Scientist: The target is a DUF4065 domain-containing protein from Alphaproteobacteria: MVAAITPSTLADFLLVESRERGEVLTNLKLQKLLYYAQAWRLALANEPLVEEDFQAWVHGPVLPSQYHRFKDFQWRPLSVDLTRPDFAGTGIDAHLVEIVDVFGSETAVALELMTHREKPWLDARGDLPLDALSDAVIPKRSMAEYYRGL

The starting binder is a nanobody, numbered sequentially along its chain: QVQLQESGGGLVQAGGSLRLSCAASGRLSALDSIGWFRQAPGKEREFVATVSWEYGNIVYADFVKGRFTLSRDNAKNMVYLQMNSLKPEDTAVYYCGADLVTEGDDFDFDYDYWGQGTQVTVSS

The two are predicted to dock like this:
Amino acid sequence: MVAAITPSTLADFLLVESRERGEVLTNLKLQKLLYYAQAWRLALANEPLVEEDFQAWVHGPVLPSQYHRFKDFQWRPLSVDLTRPDFAGTGIDAHLVEIVDVFGSETAVALELMTHREKPWLDARGDLPLDALSDAVIPKRSMAEYYRGL
Amino acid sequence: QVQLQESGGGLVQAGGSLRLSCAASGRLSALDSIGWFRQAPGKEREFVATVSWEYGNIVYADFVKGRFTLSRDNAKNMVYLQMNSLKPEDTAVYYCGADLVTEGDDFDFDYDYWGQGTQVTVSS
Repeated sequence: MVAAITPSTLADFLLVESRERGEVLTNLKLQKLLYYAQAWRLALANEPLVEEDFQAWVHGPVLPSQYHRFKDFQWRPLSVDLTRPDFAGTGIDAHLVEIVDVFGSETAVALELMTHREKPWLDARGDLPLDALSDAVIPKRSMAEYYRGL
Repeated sequence: QVQLQESGGGLVQAGGSLRLSCAASGRLSALDSIGWFRQAPGKEREFVATVSWEYGNIVYADFVKGRFTLSRDNAKNMVYLQMNSLKPEDTAVYYCGADLVTEGDDFDFDYDYWGQGTQVTVSS
């Protein structure tokens, strides 16, 4: 079992990689990229990137530690001074580059809407209205099973 | 549950400097962010500079343009705003505001706790 990385180093990688491609992410888009990074790691490698669970918030899945880390930017781009983490020898670097390749071209709103149509978020929401606040956990198994069957 | 007390306001000539202080007390274990806002007569309160309490990220409003610096002293639970190169349009009541961590917050950026405010007046 490969040890999980920290939520902050995962976020830092995605922020720096996107910035190298000319985009300064917003908190909302960062949350969606964090989610798909975790979900596809679970589906493809049966291992989580981070131990912290995503929660089924109104605007899609959120990793709470990283939401609160950047909450003060509100809807603005996350213009922060960061050092790119090095995950060499783990395959995590290549995985995260692929996540940004596949999902990074979509808008934050498009990614949010994608998660709203997918079983992991829907099941964690249950019968809640779309605008109801919730901190319900999205189980790692739910993410692994759904994306593996795509 | 959080109390905020501002100090350091006053009258200053354009180009001058002031340092504002905010003393925070109460249930600070749940503090998410803290910072400075201002309100000029007839205008809405606008953010000036805030800091994420746990993570230390500082965000400045665009109009600051390097003139103001937010800092903090965690041992004393103090947050400061160093205001340099002051202009008449900086005249306002300056408020210290705080936001607490809530689960399922979902991009609600409203601040919950406010100090009484301190007047800053910049004469031309």

Colleague: The complexes are computer models, and every binding outcome is a prediction drawn from them rather than a measurement.

Scientist: The first round makes two edits in the binder's CDR2, V to R at position 51 and Y to N at position 55. V51 grazes the target's D72, while Y55 rests against H68 and R69 and hydrogen-bonds to the S65 backbone. What happens?

Colleague: The pair ranks far worse than the starting design. No reliable binding arrangement emerges, and with both edits made together, neither can be singled out.

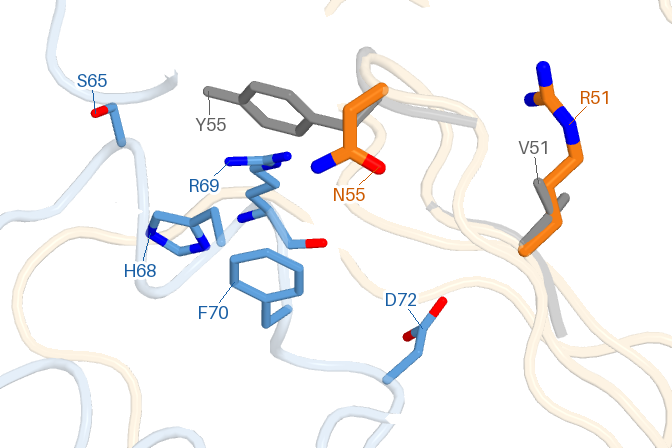
V to R at 51 and Y to N at 55, laid onto the earlier pose near the target's S65, H68, R69 and D72, with old side chains gray, new ones orange and target residues blue. These views use one predicted model apiece and draw its polar contacts as dashes; the text follows the consensus of the predictions, so the two can differ.

Scientist: What about S to R at position 52? That CDR2 serine makes a backbone hydrogen bond to the target's D72.

Colleague: It is predicted to bind worse. Arginine lies against the target's H68 and R69, but the D72 bond goes, as does the salt bridge from binder D32 to target K71. A long, positive side chain may sit poorly beside R69.

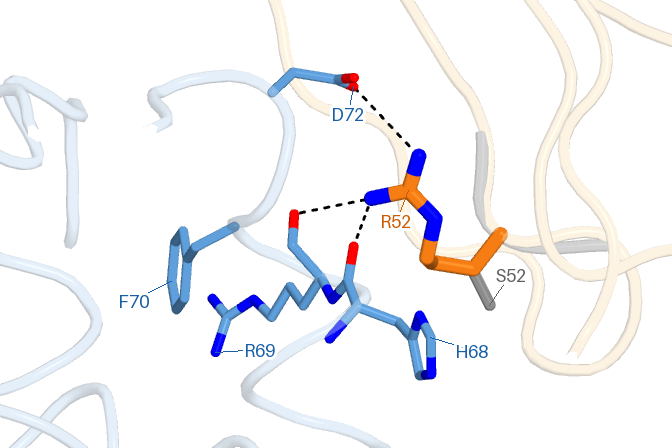
S to R at 52, with the old binder laid onto the new pose, near the target's H68, R69 and D72.

Scientist: In CDR3, D106 touches the target's W57 and V58 and hydrogen-bonds to the backbone of V58 and H59. How does D to E at position 106 fare?

Colleague: It ranks about the same, so the starting design remains the current lead. The longer glutamate reaches a salt bridge with the target's K32, but binder F107 loses its contacts with N27 and Y67. The gains and losses may cancel.

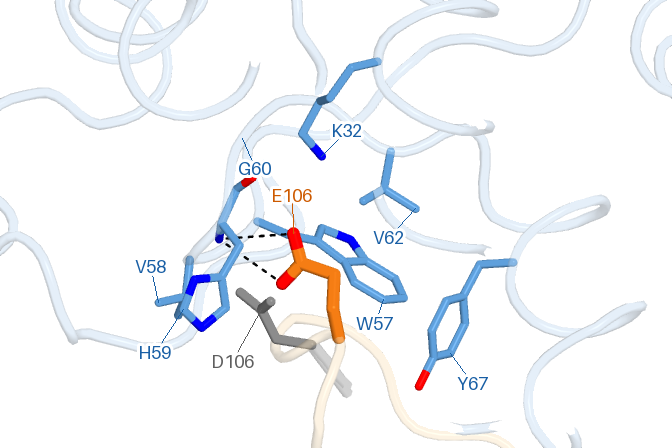
D to E at 106, among the target's K32, W57, V58, H59 and Y67.

Scientist: And S to F at position 52, again replacing the serine bonded to the target's D72?

Colleague: That is expected to reduce affinity sharply, and the model finds no convincing placement for the binder. Given the arginine result too, this spot probably has little room for a large side chain.

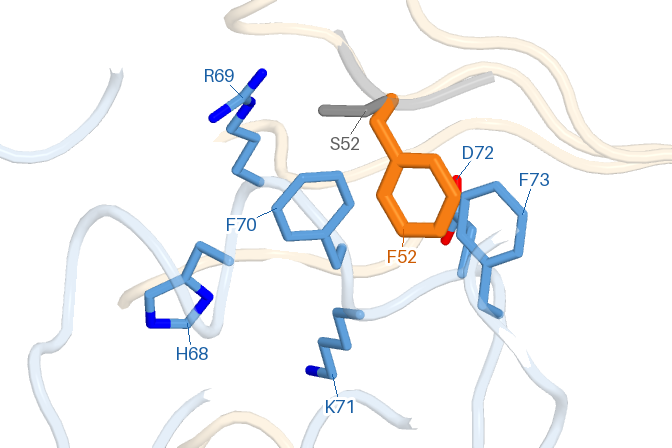
S to F at 52, laid onto the earlier pose beside the target's H68 through F73.

Scientist: F109 in CDR3 nestles against the target's K71, Q74 and W75. What does F to A at position 109 do?

Colleague: Predicted binding is far weaker, and the complex has no dependable geometry. Alanine's methyl group presumably cannot cover the surface that the ring buries.

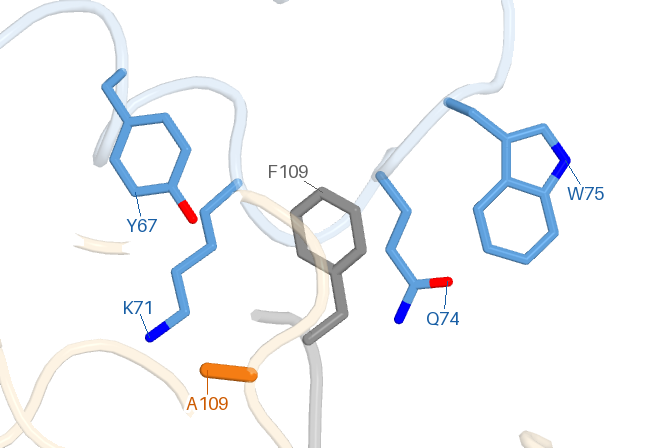
F to A at 109, facing the target's K71, Q74 and W75.

Scientist: Next is D to K at position 32, in CDR1. The aspartate touches and hydrogen-bonds to the target's H68 and forms a salt bridge with K71.

Colleague: This ranks worse. Lysine only brushes H68, the binder shifts, and its S33 and S52 lose their hydrogen bonds to the target's D72. Swapping attraction to K71 for a like charge is the likely cause.

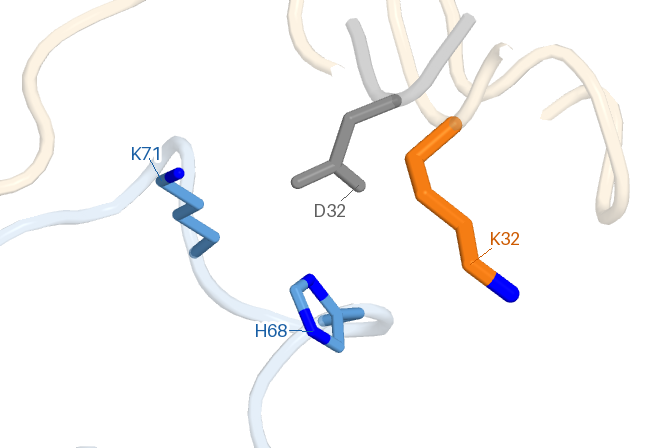
D to K at 32, near the target's H68 and K71.

Scientist: How about Y to T at position 55, where the tyrosine meets the target's S65, H68 and R69?

Colleague: It is predicted to diminish binding greatly. Threonine keeps no lasting contact with the target, and nearby binder residues lose hydrogen bonds to D72 and R69. The tyrosine's reach seems to steady this side of the interface.

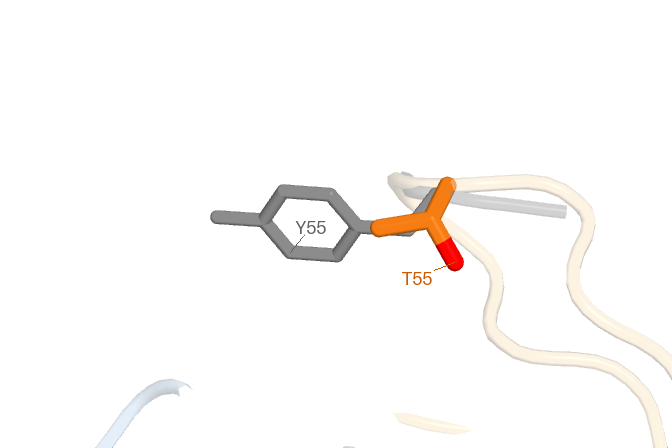
Y to T at 55, with the old binder laid onto the new pose and no target residue close enough to draw.

Scientist: This round combines D to Y at position 99 with F to G at position 109, both in CDR3. D99 forms a salt bridge with the target's K71, and F109 covers K71, Q74 and W75.

Colleague: Together they rank far worse, with no trustworthy model of the complex. The alanine result suggests that losing the ring could be enough, so the separate cost of replacing D99 is unknown.

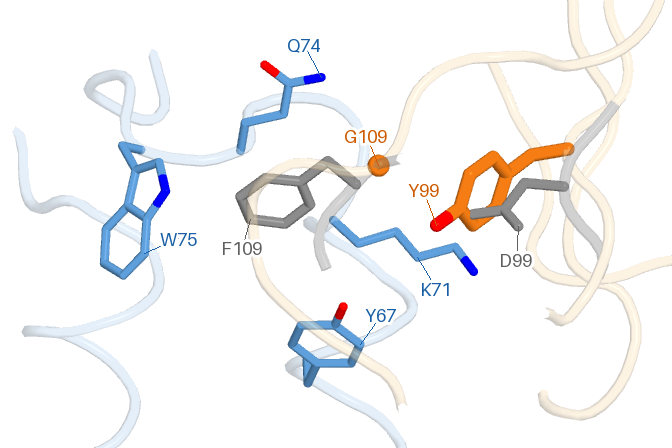
D to Y at 99 and F to G at 109, near the target's Y67, K71, Q74 and W75.

Scientist: G104 in CDR3 only skims the target's W57 and the loop from L133 to D135. What comes of G to H at position 104?

Colleague: It is predicted to bind more tightly and becomes the current lead. Histidine leans on the target's L133 and makes a backbone hydrogen bond to D135. Binder D106 also reaches L133, though it loses its bond to H59. The added side chain probably fills space that glycine leaves empty.

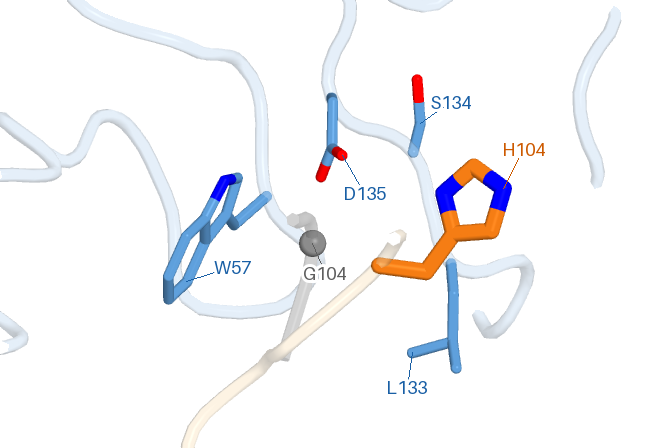
G to H at 104, beside the target's W57, L133, S134 and D135.

Scientist: On that design come S to N at position 52 and F to W at position 107. S52 has its backbone bond to the target's D72. F107, in CDR3, sits among N27, L28, W57, H59, V62, Y67 and W75, with a backbone hydrogen bond to Y67.

Colleague: The pair is predicted to boost binding, and both edits join H104 in the current lead. Tryptophan keeps the phenylalanine's contacts and adds the target's Q31, plausibly filling this largely hydrophobic pocket more completely. Asparagine, far smaller than arginine or phenylalanine, touches R69 and hydrogen-bonds to the H68 backbone. Either edit, or both, could account for the gain.

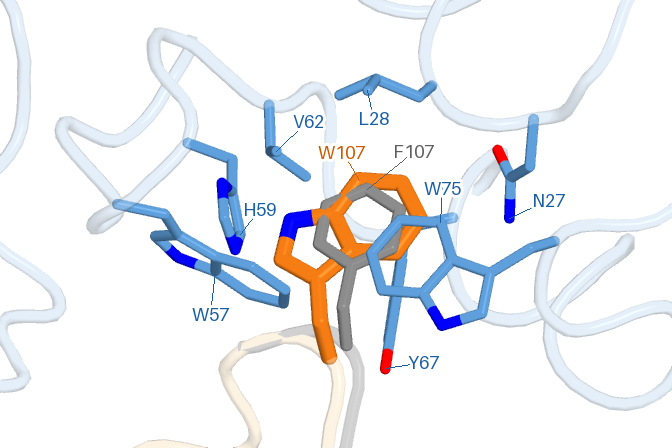
F to W at 107, surrounded by the target's N27, L28, W57, H59, V62, Y67 and W75.

Scientist: In the current lead, Y55 hydrogen-bonds to the target's Q66 and touches R69. What about Y to N at position 55 by itself?

Colleague: It ranks worse. Asparagine makes no persistent contact, and binder D32 and S33 lose their hydrogen bonds to the target's H68 and D72. As with threonine, a short polar side chain apparently cannot bridge the gap.

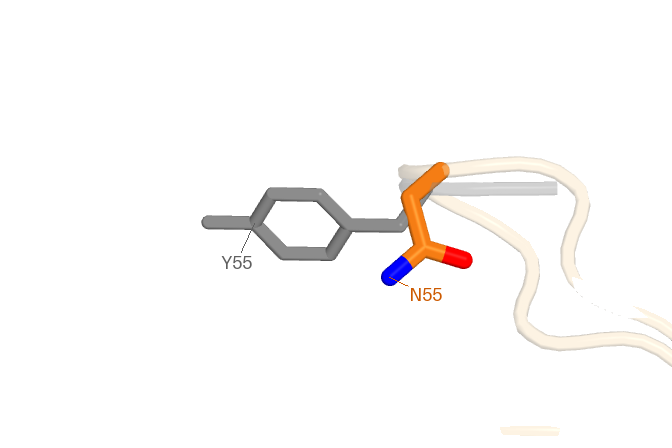
Y to N at 55, with the old binder laid onto the new pose and no target residue within drawing range.

Scientist: Then F to L at position 109, replacing the ring against the target's K71, Q74 and W75?

Colleague: The variant is predicted to bind much more weakly. Leucine still touches K71 and Q74 but misses W75, and binder H104 loses its hold on L133 and D135. Being hydrophobic seems insufficient here; the ring's size and flat shape probably matter.

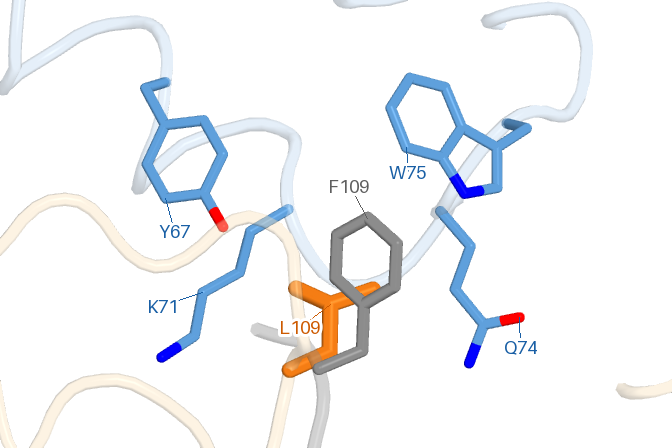
F to L at 109, near the target's Y67, K71, Q74 and W75.

Scientist: Now take N to F at position 57, in CDR2, with D to V at position 108, in CDR3. N57 hydrogen-bonds to the target's R69 backbone, and D108 bonds through its own backbone to K71.

Colleague: That combination ranks far worse. Valine keeps the K71 bond, and phenylalanine meets the target's S8, S65 and R69, but binder N52 loses its contacts with H68 and R69. The ring may crowd CDR2, or the lost negative charge may matter; this round cannot separate them.

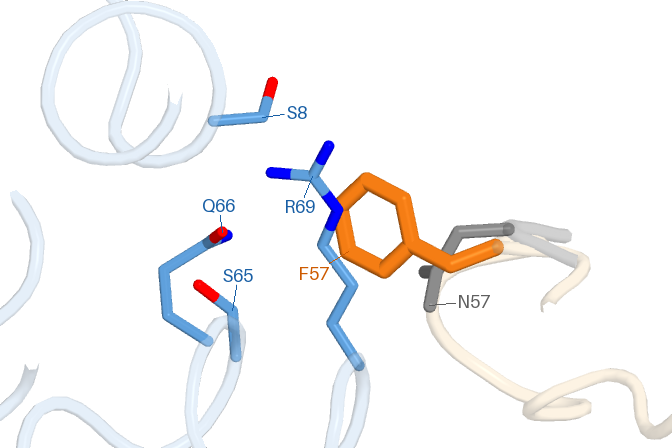
N to F at 57, with the old binder laid onto the new pose, near the target's S8, S65, Q66 and R69.

Scientist: What of D to N at position 106? The aspartate touches the target's W57, V58 and L133 and hydrogen-bonds to the V58 backbone.

Colleague: Predicted binding is essentially unchanged, so the current lead keeps D106. Asparagine retains that hydrogen bond and the contacts with W57 and L133, suggesting that the charge is dispensable.

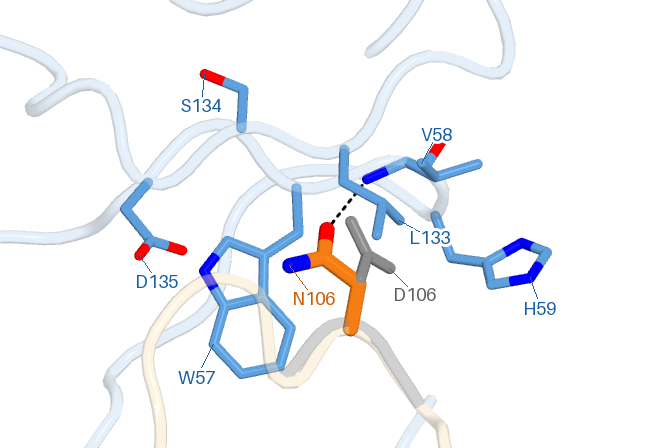
D to N at 106, beside the target's W57, V58, H59 and L133.

Scientist: And N to V at position 57, replacing the asparagine bonded to the target's R69 backbone?

Colleague: It is expected to enhance affinity and becomes the current lead. Valine gives up the hydrogen bond and settles against the target's F70, while binder Y55 trades its Q66 bond for contact with S65. A compact hydrophobic side chain probably suits that aromatic neighbor.

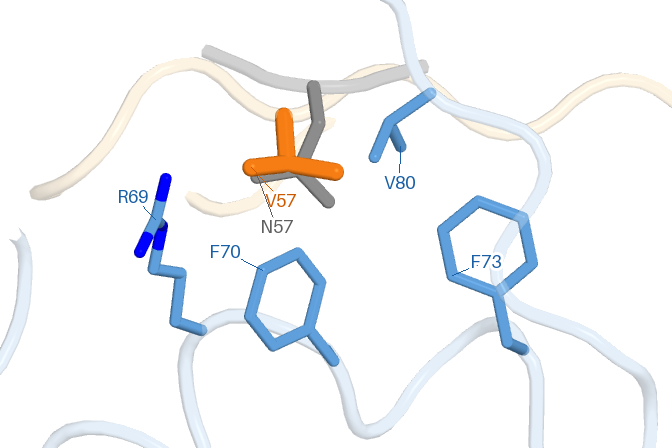
N to V at 57, near the target's R69, F70, F73 and V80.

Scientist: Which design is best overall?

Colleague: That one, carrying N52, V57, H104 and W107. It ranks far better than the start, and its interface is modeled with confidence: QVQLQESGGGLVQAGGSLRLSCAASGRLSALDSIGWFRQAPGKEREFVATVNWEYGVIVYADFVKGRFTLSRDNAKNMVYLQMNSLKPEDTAVYYCGADLVTEHDDWDFDYDYWGQGTQVTVSS

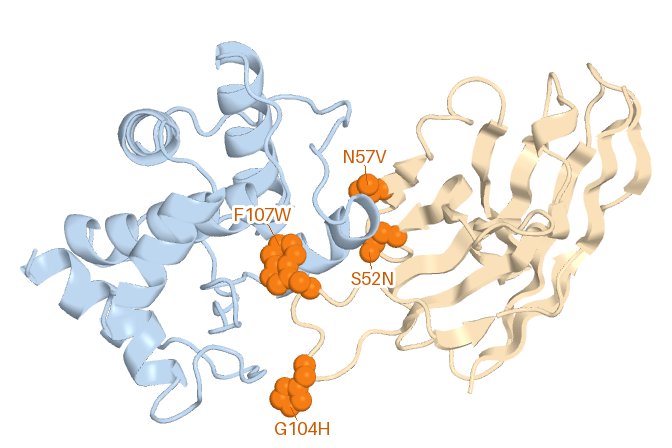
The whole final complex, with the target pale blue, the binder pale orange and the side chains that differ from the start as orange spheres.

Scientist: So what does this target want from a binder?

Colleague: The predictions favor aromatic anchors in CDR3: a large ring at 107 in the pocket lined by the target's L28, W57, Y67 and W75, and phenylalanine at 109 against K71, Q74 and W75. They also favor histidine over glycine at 104, beside the target's L133. Position 106 accepts aspartate, glutamate or asparagine.

In CDR2 they favor tyrosine at 55, a small polar residue at 52, and valine at 57 against the target's F70. Around the target's K71, the best model keeps binder aspartates at 32, 99 and 105, though only 32 is tested alone. Binder S33, T50 and Y111 supply hydrogen bonds to the target's D72.

The predictions argue against shrinking 55 or 109, putting bulk at 52, or placing a positive charge at 32.